# A minibinder for a Bacteroidota CBS domain-containing protein

Target, a CBS domain-containing protein from Bacteroidota: MTDKTTTVAQIMSTPVITVGPNDTMSDVQDIFRKNNIHHIPVVDDGKVVGIISKSDYYRLLHGFTLFKTQKSEQYNDAIMRSLLAGEAMTRQVATLAPGDSLEMAVGFFRENLFHALPVVDKGRLIGIVTTFDLLTHAYSTPFMMEEQ

Starting binder, 93 residues: SPGRRRVRVYLRVRDEEAYRFLKRFLKDMRRRFGVRAEFDDETGSMTPSMSLGLARDILSFAASHFAGEDLDVDDPRIEELIREFFEIEIEPE

This is the structural model for those sequences.
């Protein structure tokens, strides 16, 4: 079932939980712990400069499991407090425009492993589209839950 | 905050195990630093760009661990240990 008339703006999630490039990965960790979301755009002056996925965050946690020493956890925690979102983020971010079709969004998700795309209008972040949003629309009933 | 200030670190790591650890660690960081880290395996030199706080934390662990000291992260001896264990110079970016 292909809906060529529904736009990204009509199904995108808003508002979007974001961080700035000078926020820490400890701040990012707190957001993931408190919210059921899988992607956090990094925004500088309203503009998307990167994105951090929950899987990227878990990979950082695993990669920060240094040698198994009595002190390694202290250093891992310190590194999370010192590592900036701007340092850890994915900089090459595919984005959608609000007028883009859902078919276009599906095409992006089918061609890569990303599960969320920021929606940008006139250079500014206005929303986010997730694979959950697309599934909800494609098979919708009035009772399906939203997710960012 | 001084720890969030970006720096260029000129580092020579004489201990081969520590060099391999630091090189692997910096390369494994996804989008780590956004700039570049250059490595010279022959001399044990590397020039990462990162926040000052991150640089200090990574080098503190490496110096403490590979020097066999196993210091707490806030141990006051760490600064001197870093300078003894590495040849290091830090410049503002």
């Amino acid at each position: 079932m292909t809906d060529k008339t529904t736009t990204v703006a009509q199904i995108m999630s808003t508002p979007v939980i974001t961080v700035g490039p000078n926020d820490t990965m400890s701040d990012v960790q707190d957001i993931f712990r408190k919210n059921n979301i899988h992607h956090i755009p990094v925004v500088d002056d309203g503009k998307v400069v990167g994105i951090i996925s929950k899987s990227d965050y878990y990979r950082l946690l695993h990669g920060f499991t240094l040698f198994k020493t009595q002190k390694s956890e202290q250093y891992n925690d310190a590194i999370m407090r010192s590592l900036l979102a701007g340092e850890a983020m994915t900089r090459q971010v595919a984005t959608l425009a609000p007028g883009d079709s859902l078919e276009m969004a599906v095409g992006f998700f089918r061609e890569n492993l990303f599960h969320a795309l920021p929606v940008v209008d006139k250079g500014r972040l206005i929303g986010i589209v997730t694979t959950f949003d697309l599934l909800t629309h494609a098979y919708s009933t009035p009772f399906m839950m939203e997710e960012q | 905050s001084p720890g969030r200030r970006r720096v260029r670190v000129y580092l020579r790591v004489r201990d081969e195990e520590a060099y391999r650890f630091l090189k692997r660690f910096l390369k494994d960081m996804r989008r780590r630093f956004g700039v570049r880290a250059e490595f010279d395996d022959e001399t044990g030199s590397m020039t990462p760009s990162m926040s000052l706080g991150l640089a200090r934390d990574i080098l503190s662990f490496a110096a403490s661990h590979f020097a066999g000291e196993d210091l707490d992260v806030d141990d006051p001896r760490i600064e001197e240990l870093i300078r003894e264990f590495f040849e290091i110079e830090i410049e503002p970016e």

The site spans target helices and loops. It combines a hydrophobic stretch (Phe64, Leu66, Phe67, Tyr75, Ile79, Leu83) with polar residues such as Asn22, Lys71, Gln74, Ser82 and Glu87. All structures and binding effects here are computed, and none is measured. Each candidate makes replacements in the parent sequence, the best binder so far.

## The helices and neighboring strands

Binder Arg6 forms a salt bridge with target Glu87, and Ser51 hydrogen-bonds to target Ser82 and Glu87. Phe25 rests on target Phe64 and Leu66, and Leu54 on target Ile79, Ser82 and Leu83. If we introduce Arg6→Pro, Phe25→Leu, Ser51→Ala and Leu54→Lys, we see looser predicted binding. No reliable pose emerges, but a lost salt bridge and a charge among hydrophobic residues are plausible costs.

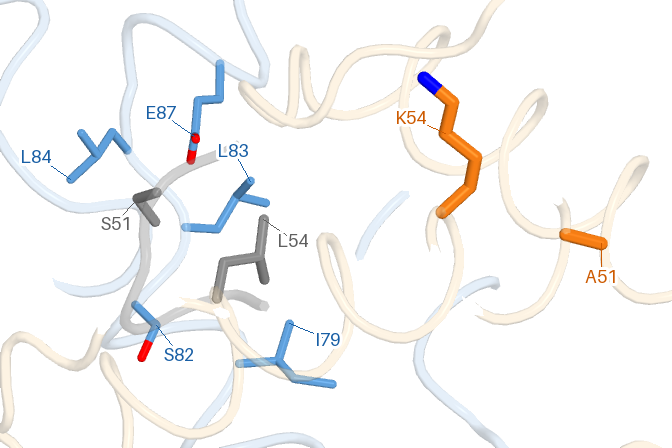
Leu54→Lys and Ser51→Ala, overlaid on the parent pose near target Ile79, Leu83 and Glu87, with old side chains gray, new ones orange and target residues blue. The close-ups each come from a single predicted structure, whose polar contacts are dashed; the text goes by what most predictions agree on, which may be fewer bonds.

The next candidate carries Met46→Tyr, where the binder has no steady contact, and His65→Glu, where it touches target Phe67. It is predicted to underperform the parent sequence. Its placement is uncertain, so contacts cannot explain why.

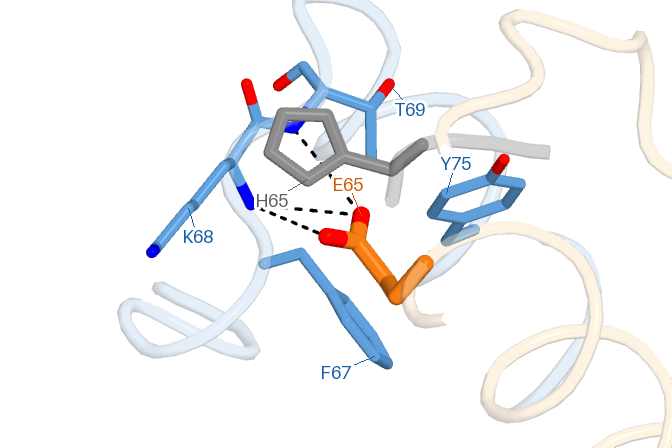
His65→Glu beside target Phe67, Thr69 and Tyr75.

Binder Met29 meets target Phe64 and Leu83, while Phe33 grazes target Glu87. Phe61 contacts target Phe67, Ser72 and Tyr75, and Phe66 also meets target Phe67. Consider Met29→Trp, Phe33→Trp, Phe61→Ala and Phe66→Met, which together worsen predicted binding. With no dependable pose, we can only suspect that the tryptophans crowd the interface while alanine leaves a gap.

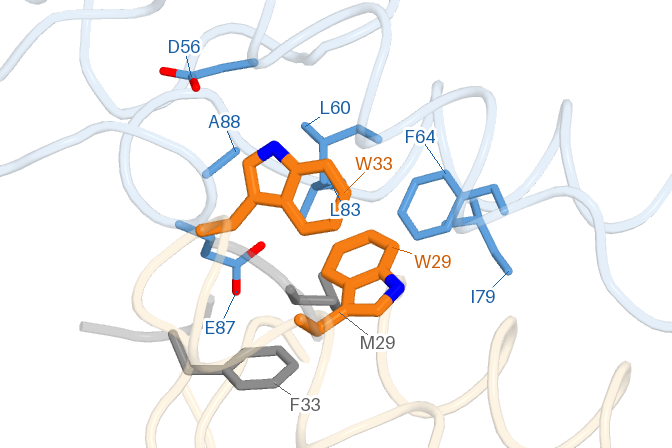
Phe33→Trp and Met29→Trp, overlaid on the parent pose near target Leu60, Phe64 and Leu83.

Phe25→His and Leu54→Phe revisit the hydrophobic contacts. With them come Arg31→Tyr, at a contact with target Met89, and Asp72→Asn, at a salt bridge to target Lys71 and a hydrogen bond to target Gln74. Against the parent sequence, the prediction is weaker. The pose is unresolved, though neutral asparagine cannot keep a salt bridge.

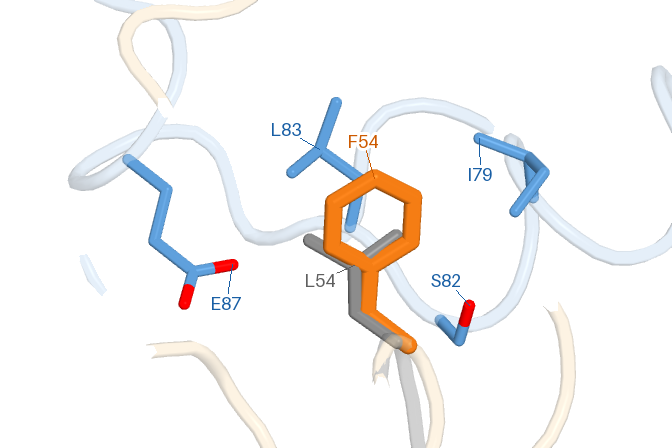
Leu54→Phe beside target Ile79, Ser82 and Leu83.

Binder Arg32 only brushes target Glu87, Gly34 has no steady partner, and His65 touches target Phe67. I'd call Arg32→Met, Gly34→Asn and His65→Glu a predicted loser as a set. Without a trustworthy pose, the cause stays open.

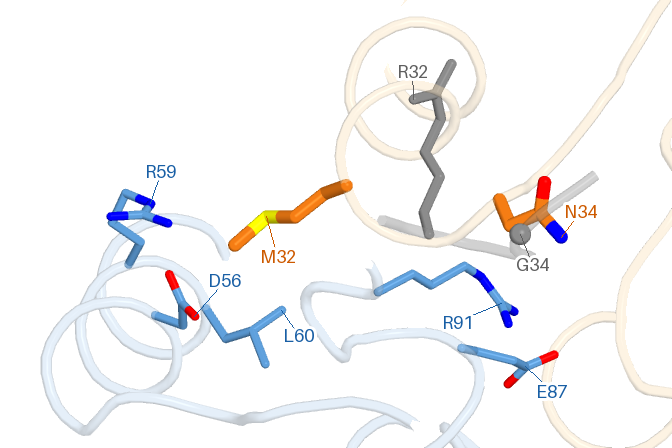
Arg32→Met and Gly34→Asn near target Arg59, Glu87 and Arg91.

Met29→Trp, Arg31→Glu and His65→Trp change the binder's contacts with target Phe64 and Leu83, Met89, and Phe67, respectively. This candidate is expected to bind more loosely. It has no well-defined placement, and tryptophan's bulk is again a possible cause.

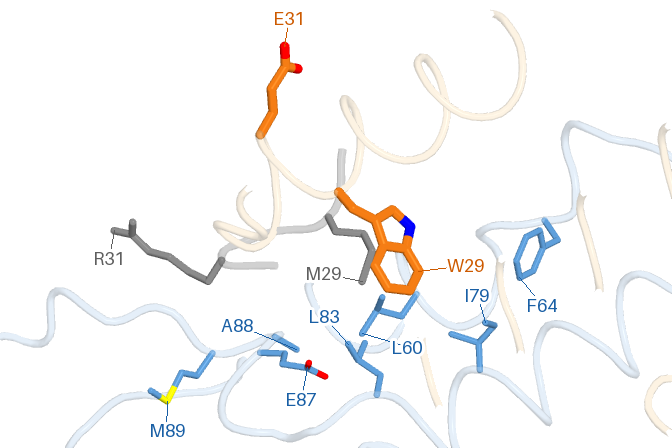
Met29→Trp and Arg31→Glu near target Phe64, Leu83 and Met89.

Binder Phe61 and His65 share target Phe67, while Asp72 pairs with target Lys71. If we introduce Phe61→Tyr, His65→Ala and Asp72→Glu, computed binding loosens. The pose is uncertain, but an added hydroxyl may suit the hydrophobic surface poorly.

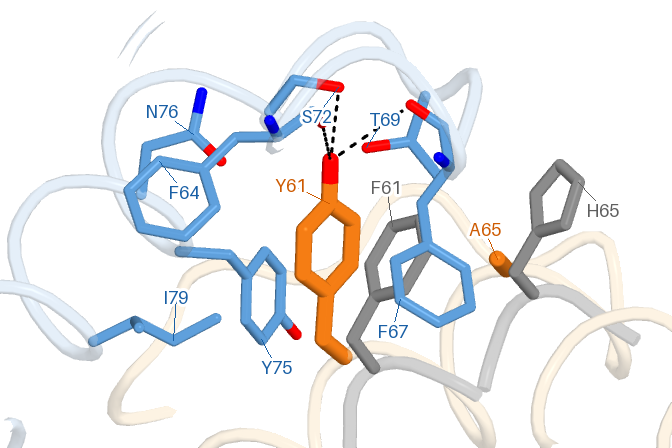
Phe61→Tyr and His65→Ala near target Phe67, Tyr75 and Ile79.

## Around target Glu87

Met29→Phe changes the binder residue against target Phe64 and Leu83, and Gly34→Asn adds a side chain where there is no steady contact. Arg30→Glu replaces an arginine that bridges to target Asp56 and hydrogen-bonds to target Thr90, but lies near the positive target Arg59. This candidate is predicted to outperform the parent sequence by a wide margin, and becomes the new parent.

Phe29 touches target Leu66, and Glu30 has no steady partner. Asn34 hydrogen-bonds to the backbone of target Gly86, Glu87 and Met89 and lies against target Arg91. Elsewhere, binder Arg4 gains a salt bridge to target Asp23, and Val35 meets target Glu87. An amide suits exposed backbone, and removing Arg30 may relieve repulsion. Still, Asn34 also appeared in a losing candidate, so credit belongs to the combination.

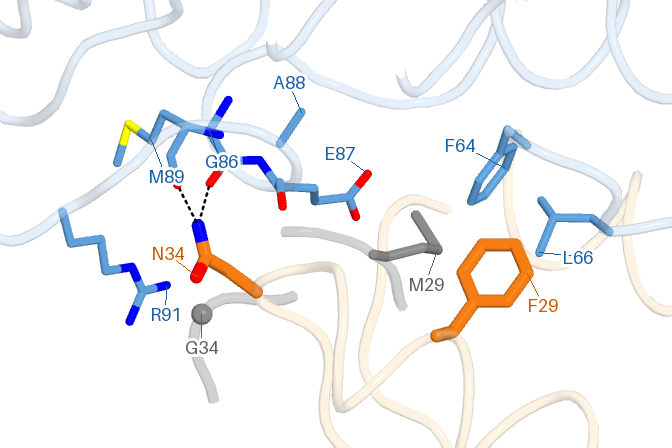
Gly34→Asn and Met29→Phe with target Leu66, Gly86, Glu87 and Met89.

Binder Ser51 now touches target Leu84 alongside its hydrogen bonds, and Leu54 rests on target Ile79. Consider Ser51→Val with Leu54→Phe, which sharply worsens predicted binding. No credible pose results. Both candidates with Phe54 lose, hinting at limited room there.

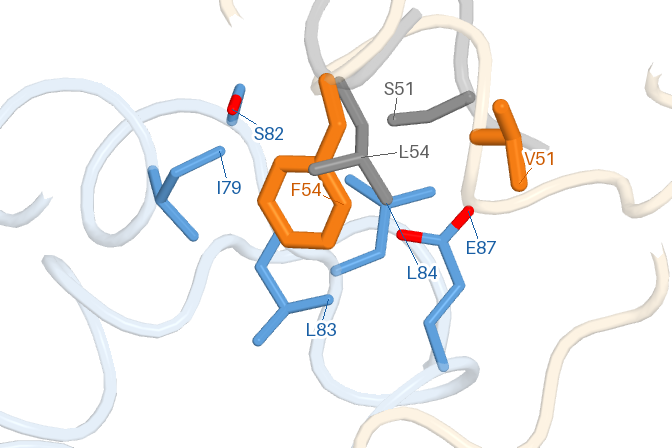
Leu54→Phe and Ser51→Val, overlaid on the parent pose near target Ile79, Ser82 and Leu84.

Ser51→Pro alters that same serine, and Phe61→Ile replaces a ring lying against target Phe67 and Tyr75. Against the parent sequence, the prediction is stronger, and both replacements carry forward.

Pro51 gives up the hydrogen bonds and nestles against target Leu84 and Glu87. Ile61 keeps the ring's partners and adds target Ile79, so its branched shape may fit better. Binder Arg6 gains hydrogen bonds to target Pro21 and Asn22. These gains apparently outweigh the lost links from Arg4, Leu54 and Val73 to target Asp27, Ile79 and Gln74, respectively.

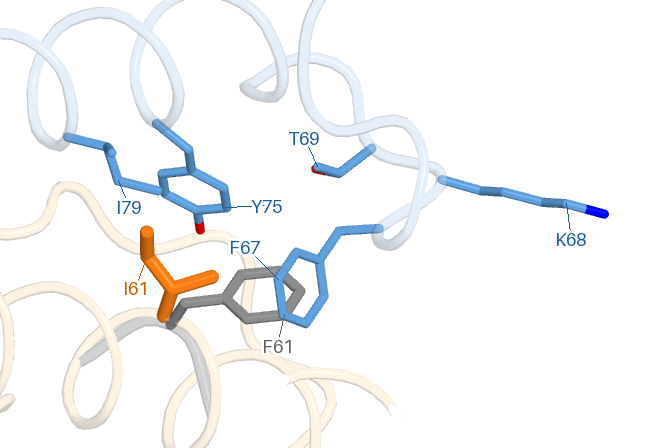
Phe61→Ile among target Phe67, Tyr75 and Ile79.

Binder Arg4 and Arg6 bridge to target Asp23 and Glu87. Phe33 now sits among target Leu60, Phe64, Leu83, Glu87 and Ala88, and Asn34 grips the target backbone. I'd call Arg4→Lys, Arg6→Lys, Phe33→Val and Asn34→Tyr a predicted loser.

Both salt bridges vanish, Val33 loses target Phe64 and Glu87, and Tyr34 keeps only the backbone-to-backbone hydrogen bond. Binder Arg32 gains a hydrogen bond to target Gly63, evidently too little compensation. Lysine keeps the charge but probably cannot match arginine's reach and hydrogen bonding.

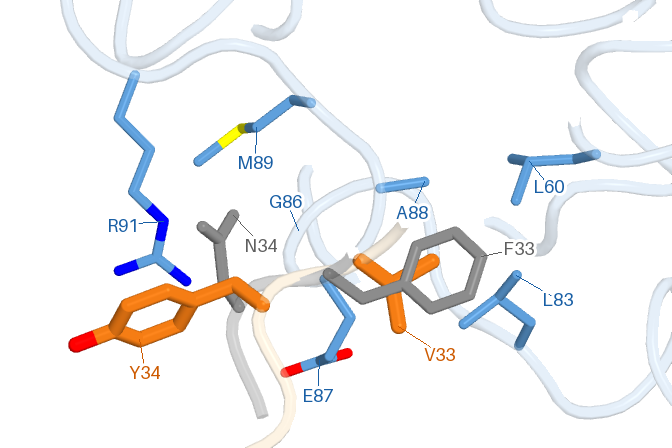
Phe33→Val and Asn34→Tyr near target Leu60, Leu83, Glu87 and Arg91.

## Around target Phe67 and Tyr75

Binder Phe21 covers target Leu66 and Phe67, and Phe29 now meets target Phe64 and Ile79. Ile61 touches target Phe67, Tyr75 and Ile79, while Ala62 skims target Phe67. With Phe21→Lys, Phe29→Tyr, Ile61→Val and Ala62→Leu, the binder is expected to hold far more loosely. The pose is unresolved, but added charge and polarity plausibly clash with this oily patch.

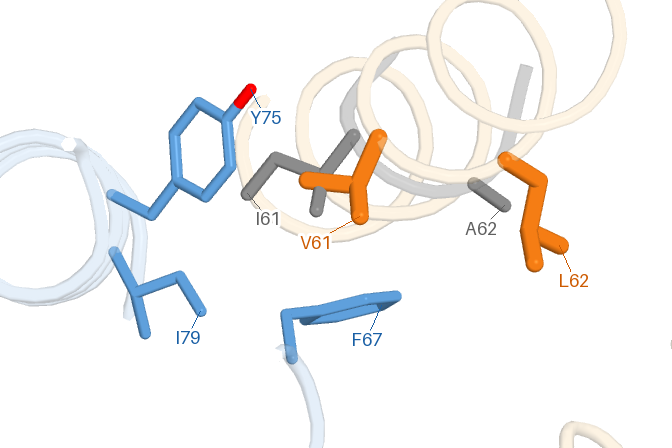
Ile61→Val and Ala62→Leu, overlaid on the parent pose near target Phe67, Tyr75 and Ile79.

Binder Phe25 spans target Phe64, Leu66 and Phe67, and Arg32 and Phe33 both touch target Phe64. Asp70 hydrogen-bonds to target Thr69 and meets target Lys71. If we introduce Phe25→Arg, Arg32→Phe, Phe33→Gln and Asp70→Ala, predicted binding is much looser. No reliable pose remains, possibly because two hydrophobic contacts become polar.

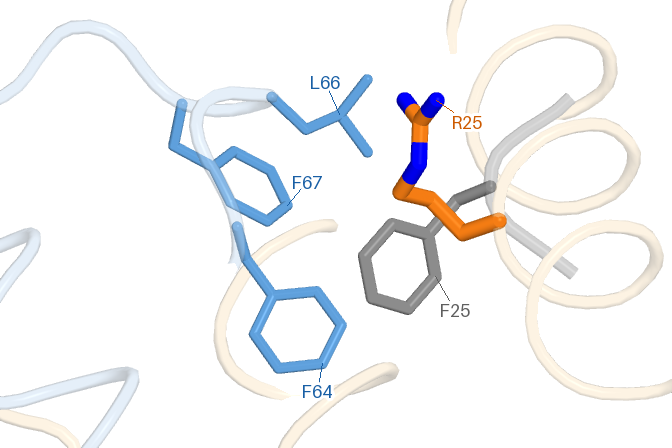
Phe25→Arg, overlaid on the parent pose near target Phe64, Leu66 and Phe67.

Arg4→Asp changes the binder's partner for target Asp23, and Phe21→Leu its cover for target Leu66 and Phe67. Ser64→Thr alters a glancing contact with target Tyr75, and Asp70→Glu lengthens the side chain by target Thr69 and Lys71. The candidate is predicted to fall far short of the parent sequence. Its placement is unclear, though Asp4 could repel target Asp23.

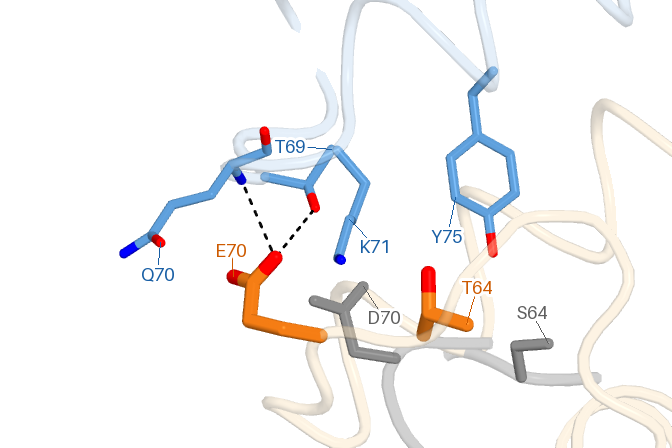
Asp70→Glu and Ser64→Thr near target Thr69, Lys71 and Tyr75.

Binder Phe25 lies across target Phe64, Leu66 and Phe67, Ser64 grazes target Tyr75, His65 touches target Phe67, and Glu93 has no steady partner. Consider Phe25→Val, Ser64→Ile, His65→Glu and Glu93→Leu, which together improve predicted binding and are all kept.

Val25 retains only target Phe67, Ile64 brushes target Lys71 and Tyr75, and Leu93 stays unengaged. Glu65 lies against target Thr69 and Tyr75 and hydrogen-bonds to the latter. Binder Asp28 reaches target Leu66, Leu54 regains target Ile79, and Asp70 trades its earlier contacts for a salt bridge with target Lys71, while Leu71 loses its hydrogen bond to target Tyr75. The new polar pairs may help, but Glu65 also appeared in two losing candidates, so any benefit likely depends on context.

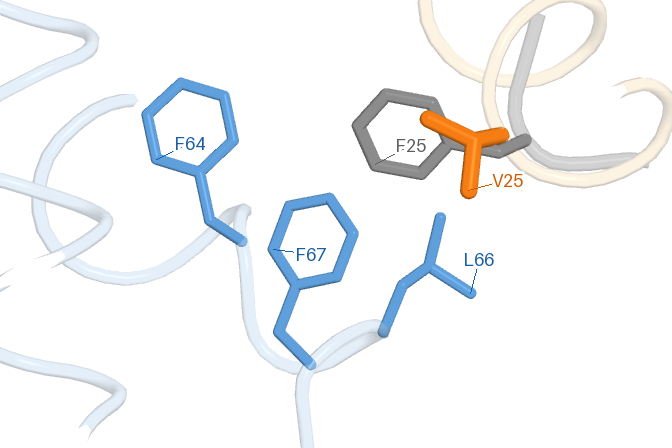
Phe25→Val beside target Phe64, Leu66 and Phe67.

## The whole interface

This candidate is the best overall, with a confidently modelled interface and far better predicted binding than the start.

Final binder: SPGRRRVRVYLRVRDEEAYRFLKRVLKDFERRFNVRAEFDDETGSMTPSMPLGLARDILSIAAIEFAGEDLDVDDPRIEELIREFFEIEIEPL

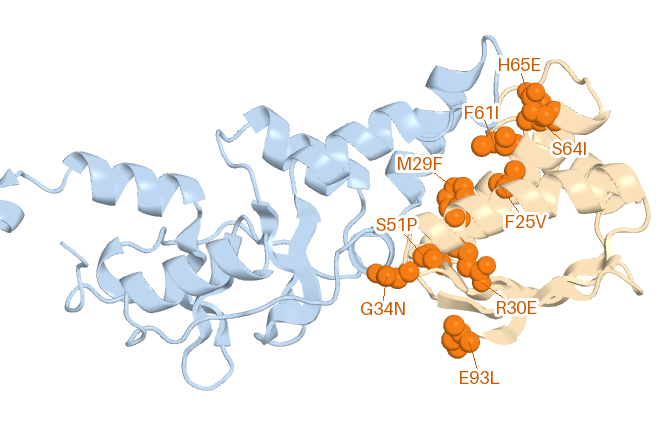
The final complex, with the target pale blue, the binder pale orange and side chains that differ from the start as orange spheres.

Since replacements always came in groups, individual preferences are inferences. The predictions favor hydrophobic binder side chains over target Phe64, Phe67, Tyr75, Ile79 and Leu83: phenylalanine at 29 and 33, leucine at 54 and isoleucine at 61, with valine sufficient at 25. Proline at 51 suits target Leu84 and Glu87.

Around this core, they favor Arg4 and Arg6 facing target Asp23 and Glu87, Asn34 on the target backbone from Gly86 to Met89, Glu65 beside target Tyr75, and aspartates at 57, 70 and 72 for target Ser82, Lys71 and Gln74. They argue against positive charge at binder positions 21, 25 and 54, tryptophan at 29 or 33, phenylalanine at 54, and replacing Arg4 and Arg6, even with lysine.